# Substitutions in a minibinder against a Pezizomycotina BolA domain-containing protein

The target was a BolA domain-containing protein from Pezizomycotina.

Target sequence: MDPRLPQTLSNLHINESTPATMASTSGELAETQRITPEVLKSKLIEKLEATHVEIDDKDGCGQMIEAIIVSPQFTKKTTLARHRLVNAALKEEIAAIHAWSPKCHTPEEWEKKKPQA

Starting binder sequence: GEEEEIKKELEKLIKYMIWWIKNMKEDVKEDLREMLKKNGKILKEDLEEIMEELREIMREQLREYSKYLEKIIKKAEKINQ

Modelled complex:
């Protein structure tokens, strides 16, 4: 009788079933459009109770960003410990930024630094 | 060509790394300054704290730069093949 043999069908394994490489590349190309100052500010307010956030896009492309972040959660922490706290809060967002430099202050420190109009 | 594009990408990576290191240096200096102000000297436990925090920040950032560099290397390998 006719054996419905899929002998040639096993060669499907050669076809490389995943062109997923192209999809991951497109994610990298769109990184600057997904990270805005508003997104960063919103996350910092939500996760760190930030009371003031300033975002400075140094290269105009969203890849070199300096931020001023004021939060009571920075109290009694070193500058580097504050940096780590911010990095943990913005882990996914920072992955899209090649050069990230947060400048972290407590509200008390910020009041002393901020000039009065 | 493609070789010029790869050189430009590498130059950008280096520019980001230099800028980032400069800012990290300033952060470390600020911590040291504050510790000197507080204690009149840098205590061993203060230095250990700074080094631990710096080590973790460096580890995370160097991992990201390594990923970026690997993409550049893979692109260069395709040119050679």
């Amino acid at each position: 009788m006719d054996p419905r043999l899929p002998q040639t069908l096993s060669n499907l394994h050669i076809n490389e079933s995943t062109p997923a490489t192209m999809a991951s590349t497109s994610g990298e190309l769109a990184e600057t459009q997904r990270i805005t100052p508003e997104v960063l500010k919103s996350k910092l307010i939500e996760k760190l109770e930030a009371t003031h956030v300033e975002i400075d896009d140094k290269d105009g492309c969203g890849q070199m960003i300096e931020a001023i972040i004021v939060s009571p959660q920075f109290t009694k922490k070193t500058t580097l410990a504050r940096h780590r706290l911010v990095n943990a809060a913005l882990k996914e967002e920072i992955a899209a930024i090649h050069a990230w430099s947060p400048k972290c202050h407590t509200p008390e420190e910020w009041e002393k630094k901020k000039p009065q109009a | 060509g493609e070789e010029e594009e790869i050189k430009k990408e590498l130059e950008k990576l280096i520019k980001y790394m230099i800028w980032w290191i400069k800012n990290m240096k300033e952060d470390v200096k600020e911590d040291l300054r504050e510790m000197l102000k507080k204690n009149g000297k840098i205590l061993k436990e203060d230095l250990e704290e700074i080094m631990e925090e710096l080590r973790e920040i460096m580890r995370e950032q160097l991992r990201e730069y390594s990923k970026y560099l690997e993409k550049i290397i893979k692109k260069a390998e395709k040119i050679n093949q």

All structures and binding effects described here were computed, and none was measured.

## Trial 1

I50→V, E53→R and I57→Y versus the starting baseline: a large predicted binding advantage to the baseline. On binder helix 2, E53 had packed against target L80, A81 and R84, whereas R53 kept only L80 and brought a positive charge near R84. Y57 hydrogen-bonded to target H83 and N87 but lost isoleucine's packing on R84. Position 50 only grazed L80 either way. Charge repulsion and poorer packing may both have contributed.

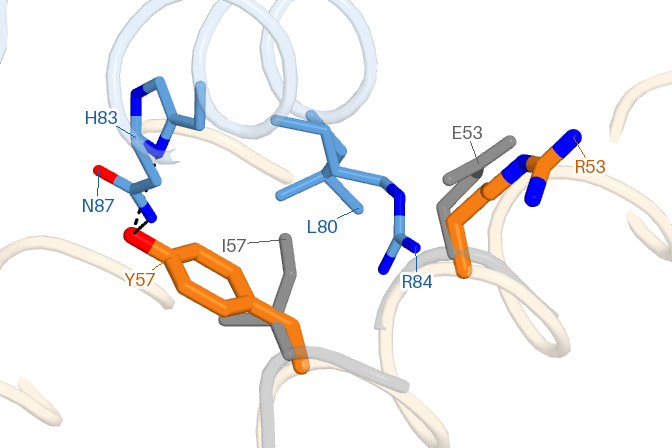
E53→R and I57→Y near target L80, H83, R84 and N87, with old side chains in gray, new ones in orange and target residues in blue. Each close-up shows one of several predicted models, with close polar atoms joined by dashes; only those that persist from model to model count as bonds in the text.

## Trial 2

With Y16→H, D31→E and E49→K, the binder was predicted to bind about as well as the baseline, which was retained. On helix 1, H16 kept most of tyrosine's contacts, losing target A99 but adding a hydrogen bond to H98. The longer E31 gave up aspartate's hydrogen bonds to target T79, formed one to T78 and still reached the L80 backbone. Gains and losses may have balanced.

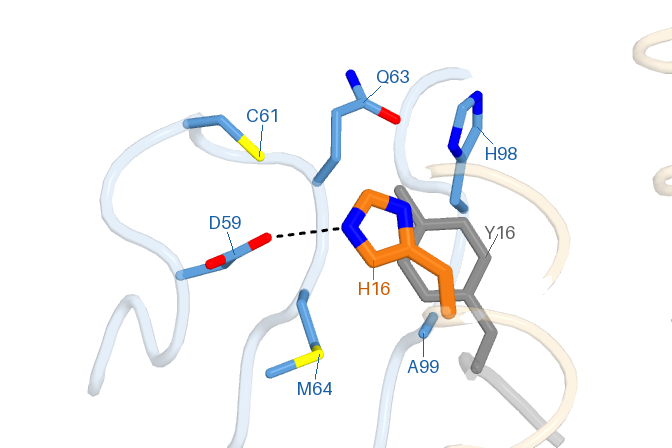
Y16→H beside target D59, Q63, M64, H98 and A99.

## Trial 3

The binder carrying K15→H, M35→E and I57→V underperformed the baseline in predicted binding. H15 rested on target M64 as lysine had, and E35 lost only a marginal contact with target T78. The clearest change was that the smaller V57 touched target R84 but no longer L80 or H83. Lost hydrophobic packing was a plausible cause, although it was not tested alone.

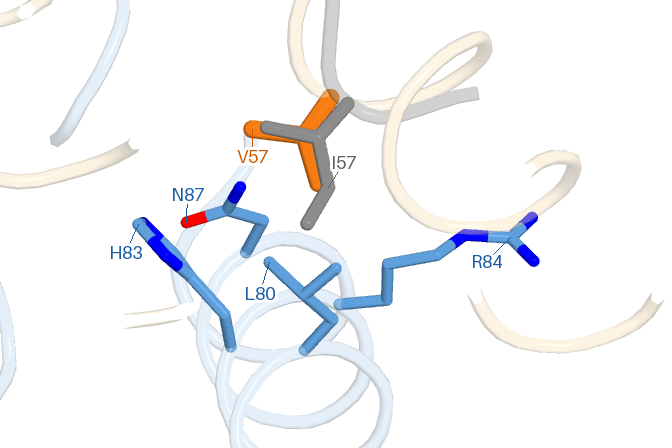
I57→V near target L80, H83, R84 and N87.

## Trial 4

L54→N with E56→D was predicted to disfavor complex formation relative to the baseline. D56 added a salt bridge to target R84, while position 54 remained barely in reach of target L80. Binder M24 lost its packing on target H83. Replacing leucine with polar asparagine may have unsettled the binder's own helix packing, but the contacts gave no clear explanation.

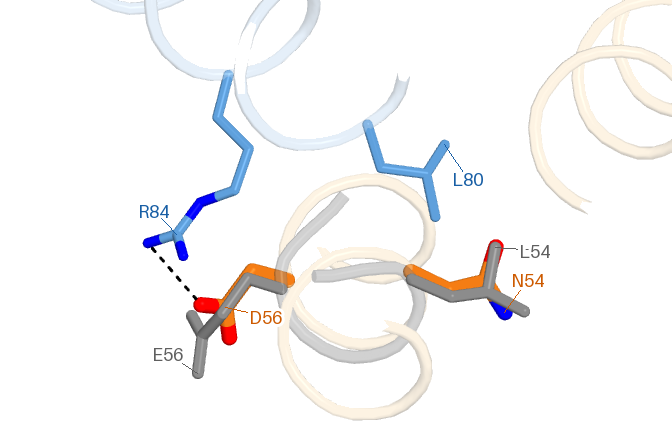
E56→D and L54→N near target L80 and R84.

## Trial 5

Against the target, the W20→M and D31→N form was predicted to perform far worse than the baseline. On helix 1, W20 had hydrogen-bonded to the backbone of target W100, and D31 to target T79 and the T79 and L80 backbone. The variant could not be placed on the target reliably, so its contacts were unknown and neither substitution could be singled out.

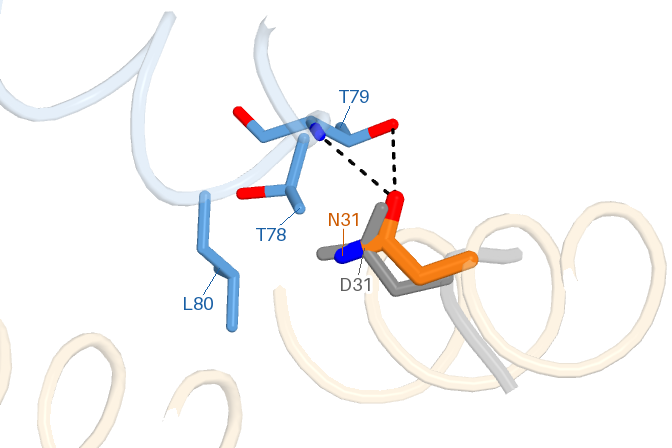
D31→N near target T78, T79 and L80.

## Trial 6

E53→D versus the baseline: the predicted binding advantage went to the variant, which became the new baseline. The shorter side chain let go of target A81, kept its packing on L80 and R84, and gained a salt bridge to R84. Since both residues are acidic, the benefit probably came from better placement of the carboxylate.

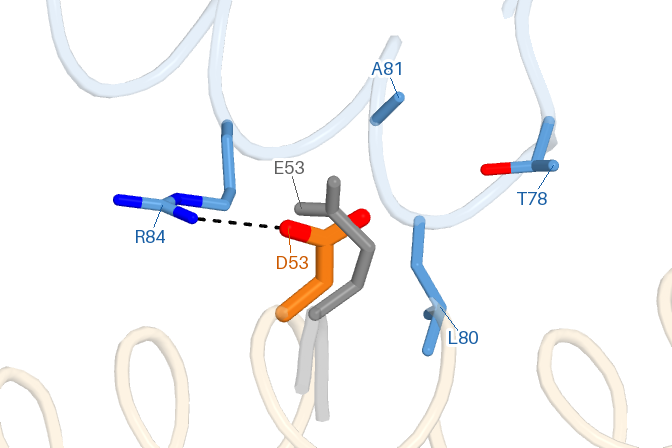
E53→D beside target T78, L80, A81 and R84.

## Trial 7

Taking on Q61→R, E64→V and Y68→L improved predicted binding, and all three helix 2 substitutions were carried forward. Q61 had hydrogen-bonded to the backbone of target H98, and R61 extended this to I94 and I97. Arginine's long reach and multiple donors suit exposed backbone carbonyls. V64 and L68 kept their predecessors' packing on target A95 and H98, respectively. Elsewhere, binder W19 gained packing on target W100, and binder D27 a hydrogen bond to target H83. The credit could not be divided among the substitutions.

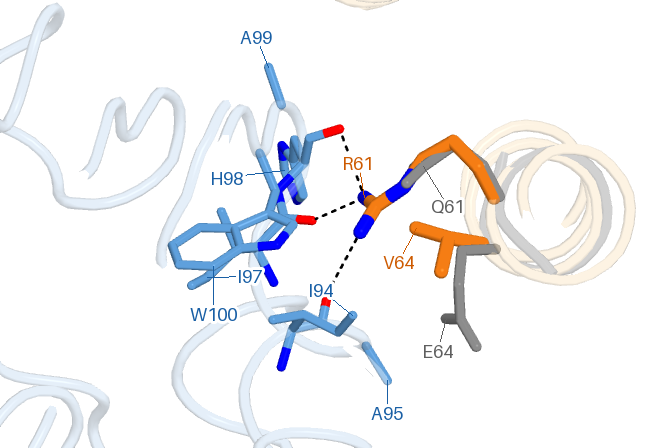
Q61→R and E64→V near target I94, A95, I97 and H98.

## Trial 8

The binder carrying E56→A roughly matched the baseline in predicted binding and was not adopted. Alanine still packed against target R84, suggesting that the glutamate's charge added little. This made the L54→N substitution a reasonable suspect in trial 4, though aspartate at position 56 was never tested alone.

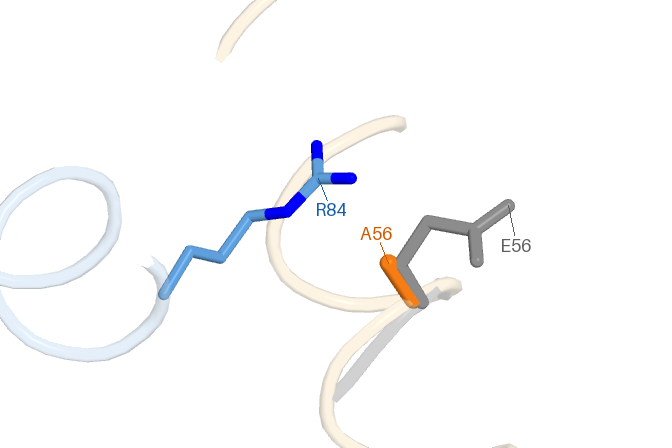
E56→A beside target R84.

## Trial 9

D31→S with I57→H was predicted to strongly disfavor complex formation compared with the baseline. S31 kept a hydrogen bond to the target L80 backbone but lost aspartate's contacts with T78 and T79. H57 stayed on target H83 and hydrogen-bonded to N87, yet left L80 and R84. Binder E34 picked up hydrogen bonds to T79, but the new polar contacts apparently could not offset the losses.

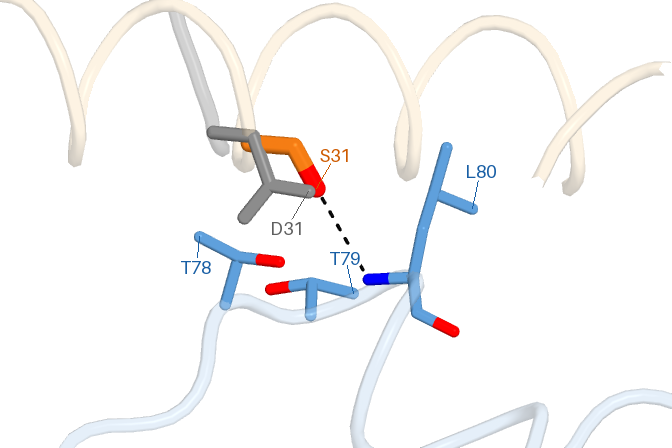
D31→S near target T78, T79 and L80.

## Trial 10

Against the target, the K12→V form was predicted to perform on a par with the baseline, which stayed in place. K12, on helix 1, had only brushed target Q63, and valine made no lasting contact. There was probably little to lose at this edge of the interface.

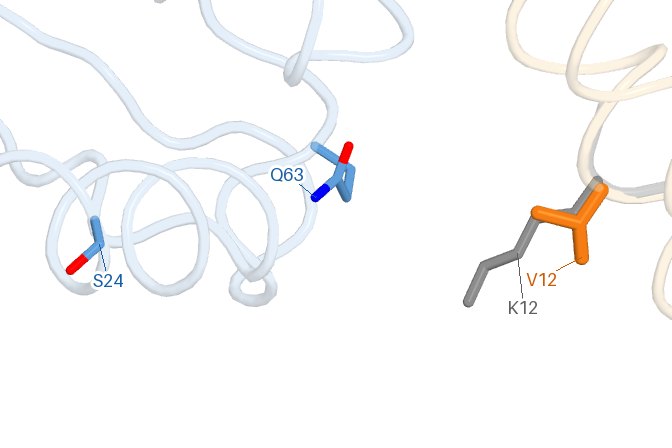
K12→V near target S24 and Q63.

## Trial 11

E30→L versus the baseline: effectively a tie in predicted binding, leaving the baseline unchanged. Both side chains at this helix 1 position made only glancing contact with target T79. Leucine apparently found no surface to bury itself against.

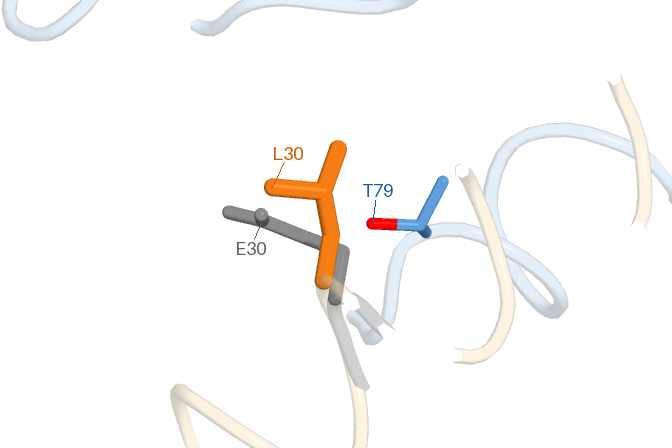
E30→L near target T79.

## Trial 12

With L68→V, the predicted result was essentially no change in binding, and leucine was kept. Valine still packed on target H98, and binder Y65 also gained packing there. A smaller hydrophobic side chain seemed sufficient at this point on helix 2.

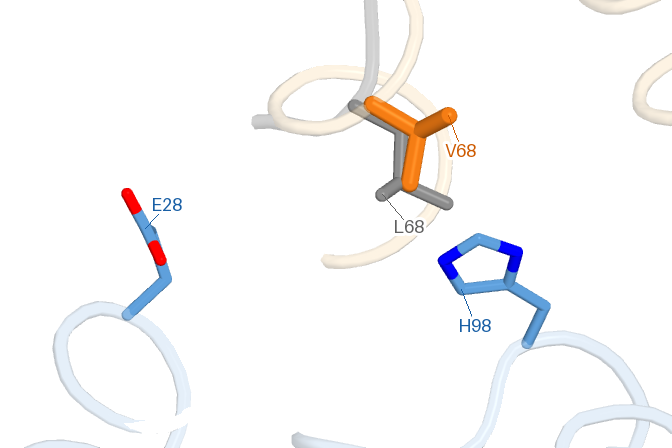
L68→V near target E28 and H98.

## Trial 13

The binder carrying Y16→R, R61→E and K67→R fell far short of the baseline in predicted binding. The binder shifted on the target. Y16 had contacted target D59, Q63, M64, H98 and A99, but R16 instead bonded to the backbone of I94, A95 and I97, roughly the site R61 had held. E61 made no stable contact, as might be expected of an acid facing carbonyl oxygens. Binder W19 came away from target M64, E66 and S101. A new salt bridge from binder R67 to target E92 evidently did not compensate.

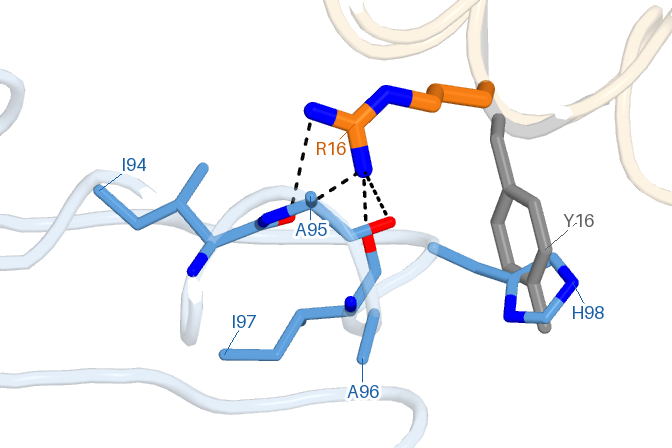
Y16→R near target I94, A95, I97 and H98.

## Trial 14

E30→Y, M35→E and I57→R together were predicted to strongly disfavor complex formation relative to the baseline. Y30 and E35 lost only faint contacts with the target. R57 kept target H83 but abandoned L80 and R84, and binder D53 also lost its packing on R84, although binder E56 gained a salt bridge there. Every replacement of I57 had reduced its packing and accompanied a predicted loss, which implicated this position even though it was never changed alone.

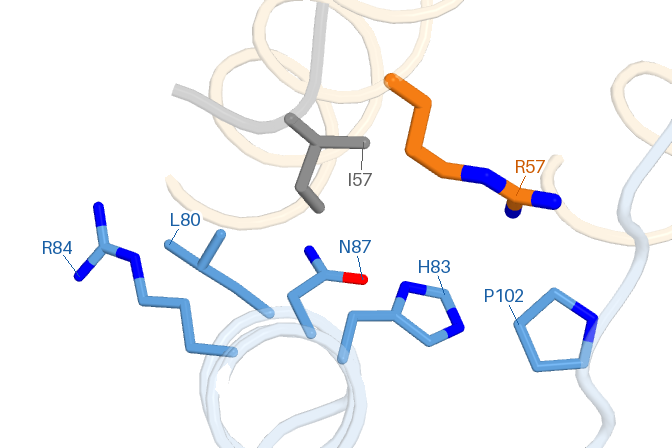
I57→R near target L80, H83, R84 and N87.

## Trial 15

Against the target, the E9→D form was predicted to perform much like the baseline and was not carried forward. Neither acid at this helix 1 position made a persistent contact with the target, so shortening the side chain probably had nothing to disturb.

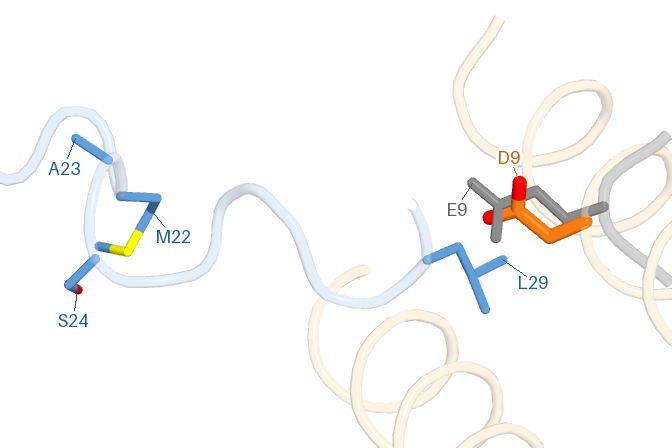
E9→D with target M22, A23, S24 and L29.

## Trial 16

W20→V and Y65→W versus the baseline: a predicted binding advantage to the variant, which became the baseline. By this stage W20 only skimmed target W100, whereas the compact V20 packed on target A99. On helix 2, W65 preserved tyrosine's hydrogen bond to the target H98 backbone. Binder D27 lost its hydrogen bond to target H83. A closer fit at A99 may have helped, but either substitution could have supplied the gain.

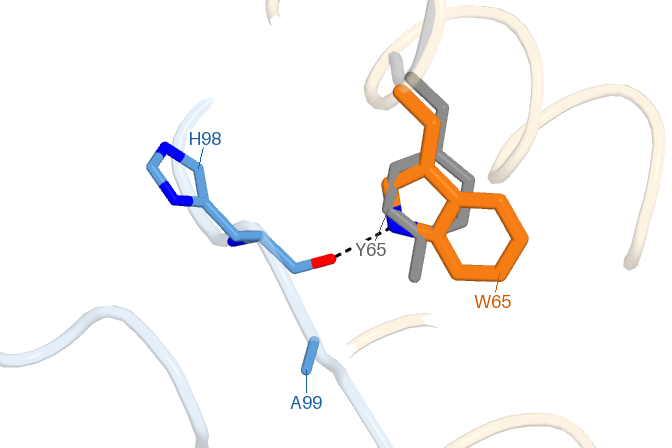
Y65→W beside target H98 and A99.

## Trial 17

With W19→F, predicted binding stayed about level with the baseline, and tryptophan was retained. On helix 1, F19 still covered target K58, M64, A99 and S101 but no longer reached E66 or W100. Binder D27 gained packing on target L80 as binder I57 lost it. The smaller aromatic ring apparently covered enough of this strand surface.

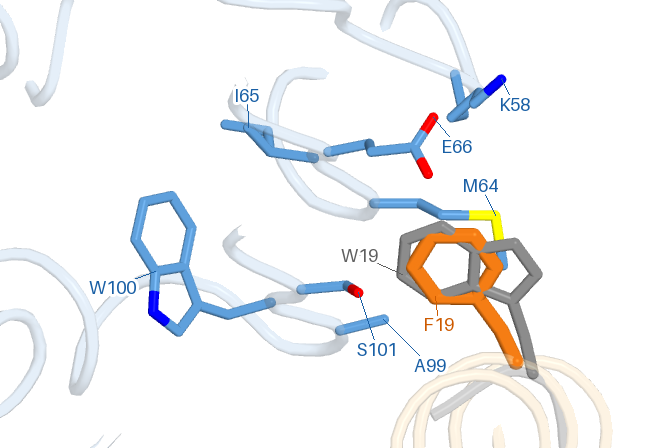
W19→F near target K58, M64, E66, A99, W100 and S101.

## The final design and what the target favors

The best design came from trial 16 and carried W20→V, E53→D, Q61→R, E64→V, Y65→W and Y68→L. It was predicted to bind far better than the starting design, with a confidently modelled interface.

Final binder sequence: GEEEEIKKELEKLIKYMIWVIKNMKEDVKEDLREMLKKNGKILKEDLEEIMEDLREIMRERLRVWSKLLEKIIKKAEKINQ

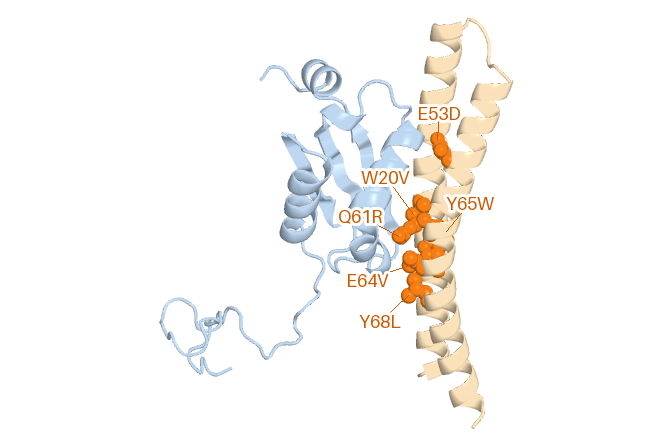
The final complex, with the target in pale blue, the binder in pale orange and side chains that differ from the start as orange spheres.

Along the target helix bearing L80, H83 and R84, the predictions favored isoleucine at binder position 57 and aspartate at 53, paired with R84. Only E53→D was shown to help on its own. Binder D31 held target T79 and the neighboring backbone, and a variant with glutamate there broke even.

On the target's strand surface around M64 and A99, the predictions favored aromatic residues at binder positions 16 and 19, with histidine and phenylalanine as respective alternatives. Binder N23 and D27 supplied polar contacts to target S101 and K103. Around target I94 to H98, the favored combination was arginine at binder position 61 for backbone hydrogen bonds, with V64, W65 and L68 alongside and V20 against target A99. Binder positions 9, 12, 30 and 56 tolerated the single substitutions tried.

The predictions argued against positive charge near target R84, smaller or more polar replacements for binder I57, serine or asparagine at 31, asparagine at 54, and arginine at 16 combined with an acid at 61. These cautions all came from combined substitutions. Across those trials, a new hydrogen bond or salt bridge often failed to make up for lost packing.